The target is a HAD family phosphatase from the Microgenomates group.

Target sequence: MIKAVIFDFGGVVHSLGKRKLSEILVERTNKKLEEIKPLLGPLLLEMSVKAINEDQFWEMLGGKTEGVWEEQMRYDCIHSPVVELVKKLKRKKITTAVLSNTIAPHAEILANRGWYKYFDRVFLSFEIGLRKPDIKAYEHVLKELGVTGEECIFIDDILENLGPAKSLGIKTVLATSPDQVVREVRELIE

Starting minibinder sequence: MTAEELERIMKEHGLSPIEREILREARKRFSPEVLRRILEYLIMADQLEVDGDGGNFTIRPRRRR

Backbone model:
Amino acid sequence: MIKAVIFDFGGVVHSLGKRKLSEILVERTNKKLEEIKPLLGPLLLEMSVKAINEDQFWEMLGGKTEGVWEEQMRYDCIHSPVVELVKKLKRKKITTAVLSNTIAPHAEILANRGWYKYFDRVFLSFEIGLRKPDIKAYEHVLKELGVTGEECIFIDDILENLGPAKSLGIKTVLATSPDQVVREVRELIE
Amino acid sequence: MTAEELERIMKEHGLSPIEREILREARKRFSPEVLRRILEYLIMADQLEVDGDGGNFTIRPRRRR
Repeated sequence: MIKAVIFDFGGVVHSLGKRKLSEILVERTNKKLEEIKPLLGPLLLEMSVKAINEDQFWEMLGGKTEGVWEEQMRYDCIHSPVVELVKKLKRKKITTAVLSNTIAPHAEILANRGWYKYFDRVFLSFEIGLRKPDIKAYEHVLKELGVTGEECIFIDDILENLGPAKSLGIKTVLATSPDQVVREVRELIE
Repeated sequence: MTAEELERIMKEHGLSPIEREILREARKRFSPEVLRRILEYLIMADQLEVDGDGGNFTIRPRRRR
């Protein structure tokens, strides 16, 4: 009996924009791509568990650049078929949750768009201090939802994030399109 | 970690001039724990893909060519 469905957010519930942060920063500063690109991954990963904050991120980049997160996310679009699935799950009394690797400035924008409001629970890496594929992130969600792994479906577009879920008995869906996600979740529930 | 220890590690692992400047600045601004993780990310860059630039926040094994 499936009692909960746990969704990744970016790439599953909404599209990921095509604007890279490095490209936006090159456009808006006097920095070169080679100066920025090695820095961004490590800093963003540390921000994703709140080991550093946004002010510290900008200090490493030599100062704040306004409007960068908004530009990065400008073209992200909600996946309406997935939202409709979430509404159907709610009518069936199945708990819907988000488990998302993200950073605070991204989450603020998504919250302001009202995109988290469809879900019963939202677990953000920078808030819980854990990110996928660390198995502790998945264990935290199961504990907070009061369910076993066998009672859950987990949906993510990143293959490496499915392994820890599978090891806990969670049924997984590798997201490749919104319609495919809807179809496979319905098959697992029925 | 001391500045001397950091310089030795960066030399041992052949980090680029840009990577070394990143780590020198990180040492000034971040806790030892954060510095060590950033150092590890940069040392392991030929074996790991650190993906945050496009809005993902994932470390995964780098695919062979």

None of these binders has been made or assayed, so all structures and effects on binding are predictions.

The first variant changes the binder's I to R at position 59, a loop residue resting against target L45. Predicted affinity is about the same. The arginine only grazes L45, while binder R29 gains a salt bridge to target E59 and binder Y41 loses its hold on target E46. These changes may offset each other, and the starting design remains the current lead.

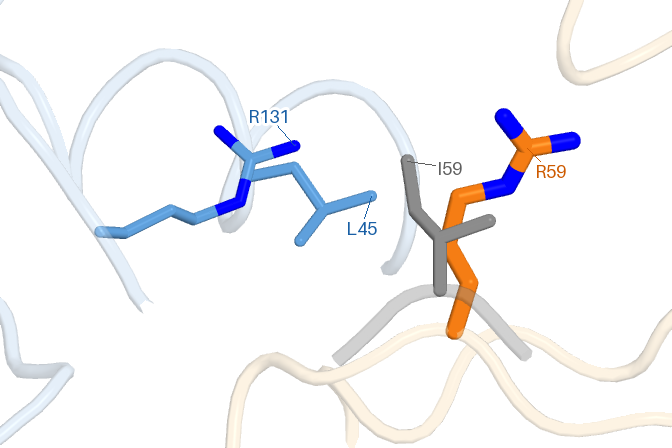
I to R at position 59 near target L45 and R131, with the old side chain gray, the new one orange and target residues blue. The close-ups each come from a single predicted structure, whose polar contacts are dashed; the discussion ignores those that don't recur across predictions.

The next mutation is L to K at position 42, in the binder's third helix, where leucine lightly brushes target P38 and P42. Predicted affinity decreases sharply. Lysine reaches the same prolines just as faintly, so the contacts do little to explain the drop. A charge may be poorly accommodated beside these nonpolar rings.

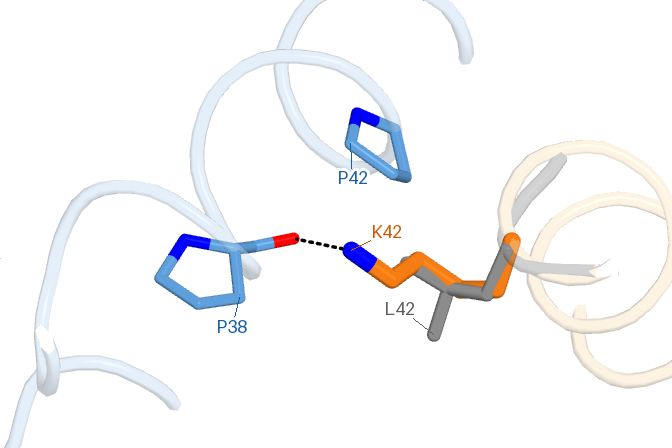
L to K at position 42, with target P38 and P42.

One variant combines R to N at position 29, I to Y at position 38 and F to N at position 57. Binder R29 and I38, both helical, touch target M60 and P42, respectively. The loop residue F57 nestles among target L44, S48, N101, T102, I103 and H106, with a backbone hydrogen bond to N101. A large decrease in predicted affinity follows, and the binder docks differently. N29 meets target L39, Y38 meets target G41, P42 and L45, and N57 has no stable partner. Loss of the ring is a plausible cause, though the mutations cannot be separated here.

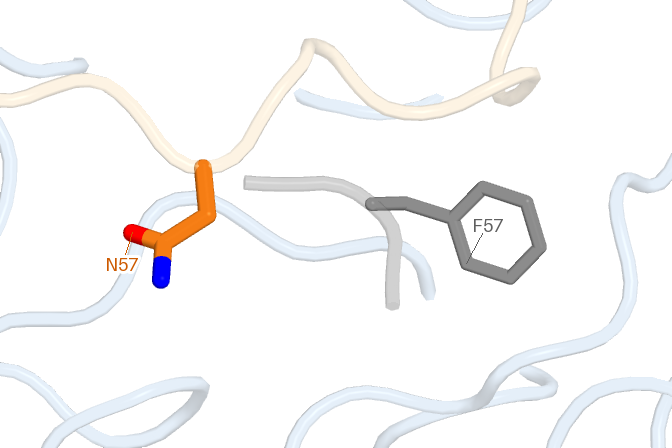
F to N at position 57, with the old binder overlaid on the new pose and no target residue near enough to draw.

R to N at position 37 replaces a third-helix residue that forms a salt bridge with target E46. Predicted affinity hardly moves. Asparagine hydrogen-bonds to the same glutamate, suggesting that a neutral donor suffices. The current lead keeps R37.

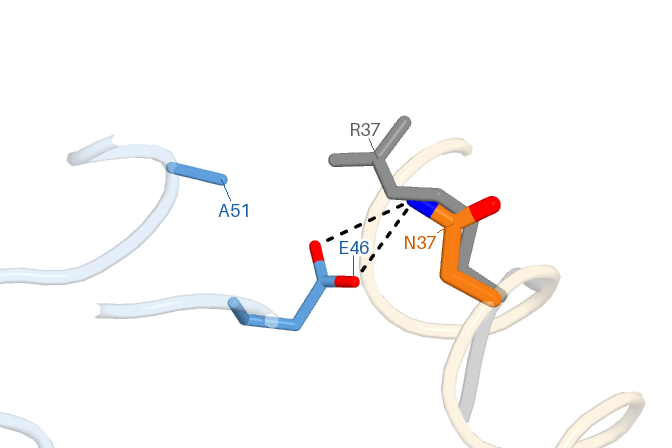
R to N at position 37, with target E46 and A51.

F to N at position 57 is then made alone, removing the ring from the pocket between target L44 and residues 101 to 106. Predicted affinity decreases. The binder shifts, N57 only skims target Q72, M73 and H106, and binder D53 loses its backbone pairing with target L21. A small polar side chain probably cannot fill the pocket and anchor the loop.

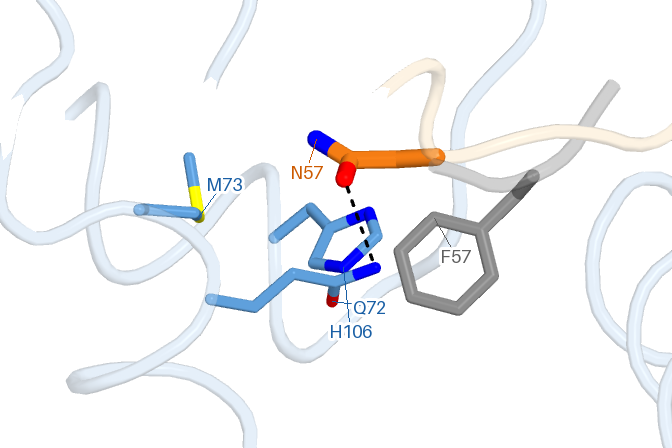
F to N at position 57, with the old binder overlaid on the new pose and target Q72, M73 and H106 drawn.

In the binder's second helix, E to Q at position 25 alters a residue lying against target M60. Predicted affinity increases, and this variant becomes the current lead. Glutamine keeps the M60 contact, while binder R29 gains a salt bridge with target E59 and binder D53 meets target K20. Removing a negative charge may ease repulsion from E59 and suit the nonpolar methionine.

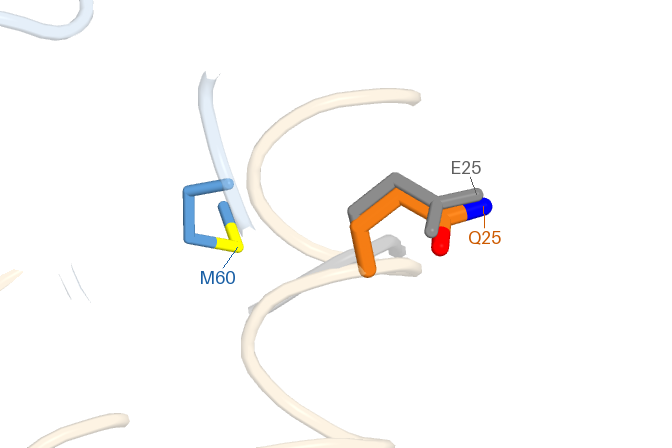
E to Q at position 25, with target M60.

The following variant carries L to Y at position 42, F to Y at position 57 and I to V at position 59. The original residues brush the target's P38 and P42, fill its pocket beside L44 and touch its L45, respectively. Predicted affinity increases again, and all three mutations enter the current lead. Y42 lies against both prolines and hydrogen-bonds to the P38 backbone. Y57 stays in the pocket and adds a backbone hydrogen bond to target R131, while V59 retains L45. The firmer contact at position 42 is a plausible contributor, but this variant does not isolate it.

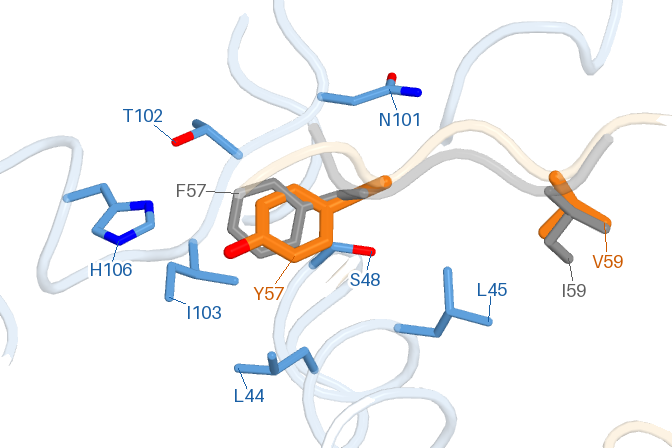
F to Y at position 57 and I to V at position 59, with target L44, L45, S48 and nearby pocket residues.

Next come I to L at position 38, Y to F at position 42 and D to E at position 53. Binder I38 touches target P42, Y42 bonds to the target P38 backbone, and the loop residue D53 hydrogen-bonds to target L21, S22 and Q72. The result is a steep decrease in predicted affinity. L38 still reaches P42, but F42 loses both that proline and the hydrogen bond, and E53 gives up target K20 and L21. The missing hydroxyl and the longer acid could each disturb closely fitted polar contacts.

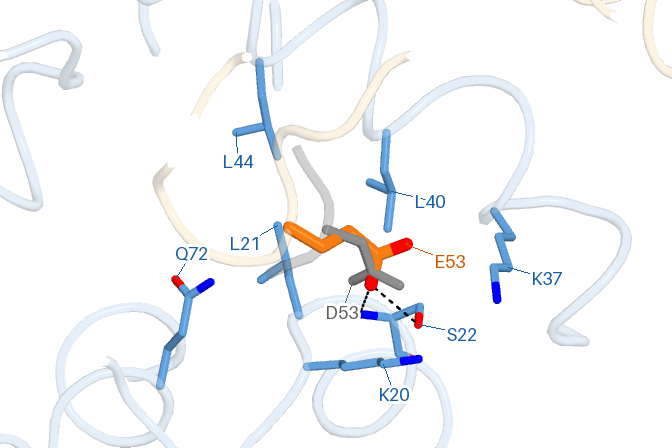
D to E at position 53, with target K20, L21, S22, Q72 and neighbors.

Y to F at position 57 removes the hydroxyl from the ring seated beside target L44, T102 and I103. Predicted affinity is essentially unchanged. Phenylalanine keeps the pocket contacts and the backbone bonds to target N101 and R131, and also touches target H106. The hydroxyl thus seems dispensable, which points to position 42 or 59 for the earlier gain. Y57 stays in the current lead.

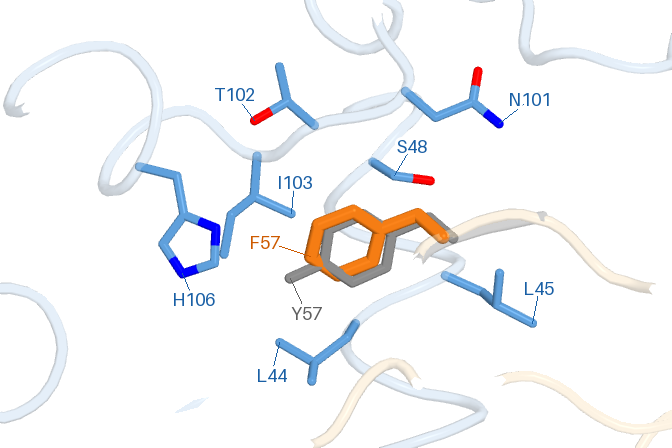
Y to F at position 57, with target L44, T102, I103, H106 and neighbors.

Another variant joins Y to S at position 41, D to F at position 51 and Y to H at position 57. Binder Y41 covers target G41, P42 and L45, D51 forms a salt bridge with target K20, and Y57 occupies the pocket. Predicted affinity decreases greatly, and the pose shifts. S41 scarcely reaches target P42, H57 moves to target L16, and F51 takes over target L44, T102 and I103. The pocket appears to attract a nonpolar ring, perhaps at the cost of rearranging the loop, though no single mutation can be blamed.

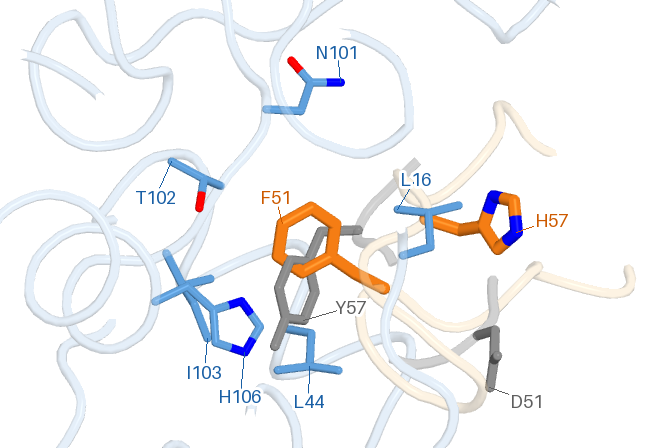
Y to H at position 57 and D to F at position 51, with the old binder overlaid on the new pose and target L16, L44, T102 and I103 among the residues drawn.

V to W at position 50 enlarges a binder loop residue next to target L45. No clear change in predicted affinity results. Tryptophan keeps L45 and adds target G41, while binder D53 loses target L40. The site seems to tolerate bulk without rewarding it, and V50 is retained.

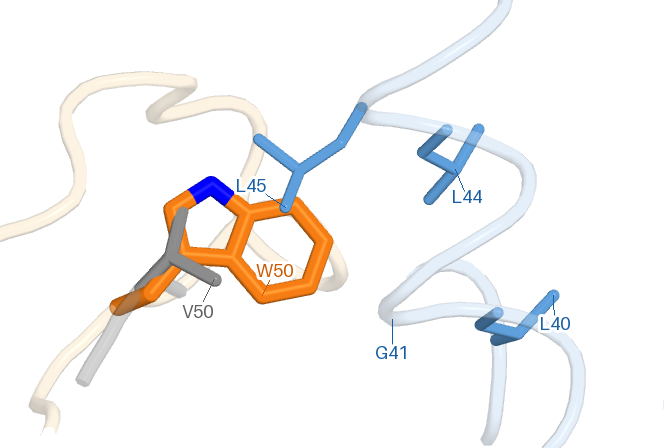
V to W at position 50, with target L40, G41, L44 and L45.

G to A at position 52 adds a methyl group where the binder loop only just reaches target L44. Predicted affinity increases, making this the current lead. Alanine now sits against L44, although binder D53 loses target L40. The methyl probably fills a small hydrophobic gap and may also stiffen the loop.

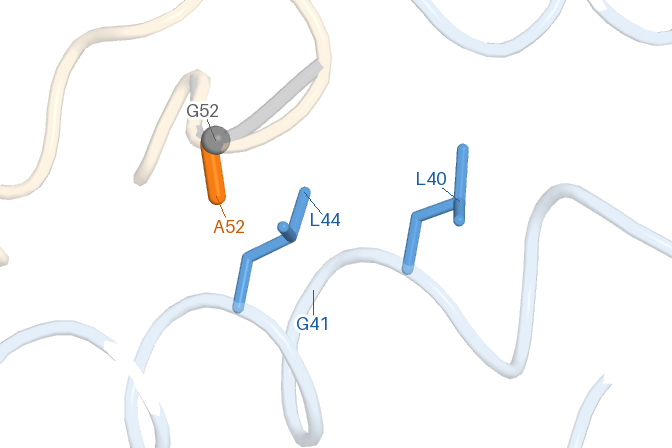
G to A at position 52, with target L40, G41 and L44.

R to Y at position 29, I to L at position 38 and Y to L at position 57 are then combined. Binder R29 touches target M60 and pairs with target E59, I38 rests on target P42, and Y57 fills the pocket. Here the decrease in predicted affinity is large. Y29 trades the salt bridge for a hydrogen bond and loses M60, L38 keeps P42, and L57 loses target S48, I103, H106 and R131. Binder Y41 and V50 also part from target L45, so the cost may be spread across several sites.

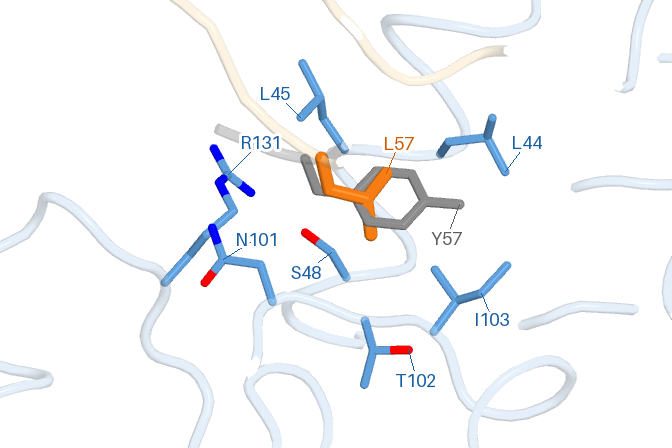
Y to L at position 57, with target L44, S48, I103, R131 and neighbors.

On its own, Y to L at position 57 replaces the ring that reaches from target L44 to H106. Predicted affinity decreases, though less than with the combination. Leucine touches target L44, L45, N101 and T102 but again misses S48, I103, H106 and R131. Hydrophobicity alone seems insufficient without the reach of a flat ring. The combination's larger loss suggests a further cost at position 29 or 38.

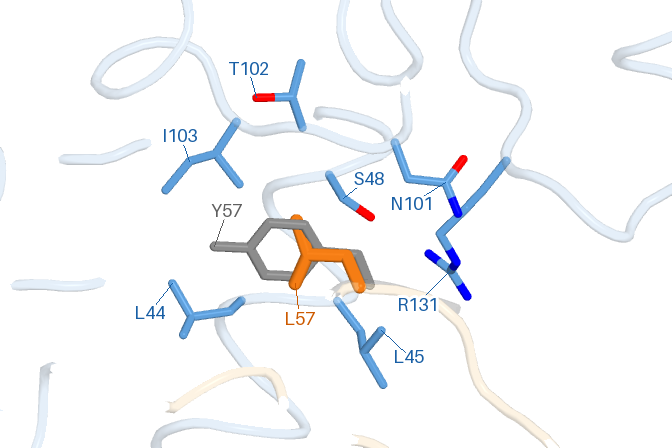
Y to L at position 57 as a single mutation, with target L44, L45, N101, T102 and neighbors.

A further variant makes F to Y at position 30, A to G at position 52 and R to K at position 60, all in binder loops. F30 sits among target L43, I52, Q56 and M60, A52 touches target L44, and R60 touches target E160. Predicted affinity decreases severely, and the complex can no longer be modelled reliably, so contacts offer no explanation. Earlier designs docked with G52, making that reversal an unlikely sole cause. A hydroxyl in the largely nonpolar site around position 30 may contribute.

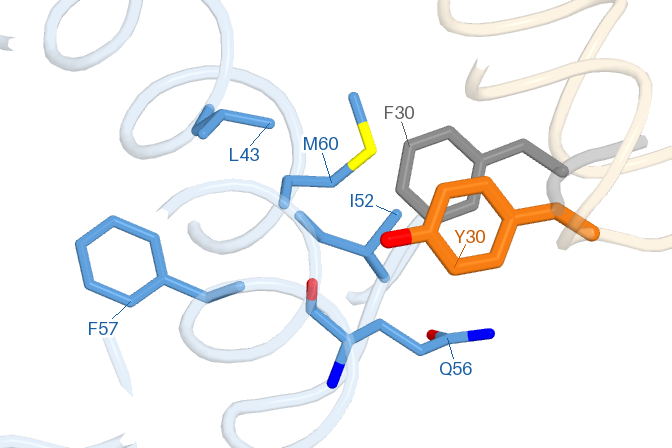
F to Y at position 30, with target L43, I52, Q56, F57 and M60.

The best design overall is the lead obtained with G to A at position 52, which also carries Q25, Y42, Y57 and V59. Its predicted affinity is far higher than the starting design's, and its interface is modelled with confidence.

Final sequence: MTAEELERIMKEHGLSPIEREILRQARKRFSPEVLRRILEYYIMADQLEVDADGGNYTVRPRRRR

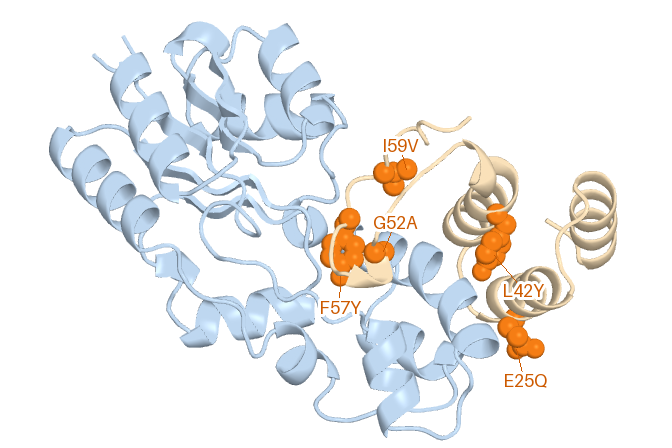
The final complex, with the target pale blue, the binder pale orange and side chains that differ from the start as orange spheres.

For this target, the predictions favor phenylalanine or tyrosine at binder position 57, filling the pocket of target L44, S48 and residues 101 to 106. They also favor alanine at 52 against target L44 and neutral glutamine at 25 beside target M60. The best design covers the target's nonpolar stretch from P38 to L45 with I38, Y41 and Y42, the last bonding to the P38 backbone. Binder F30 in its hydrophobic site, D53 bonding to target L21 and S22, and R29 pairing with target E59 appear worth keeping, although they were changed only in combinations. Binder positions 37, 50 and 59 tolerate the substitutions tried. The predictions argue against lysine at 42 and against asparagine or leucine in place of the ring at 57.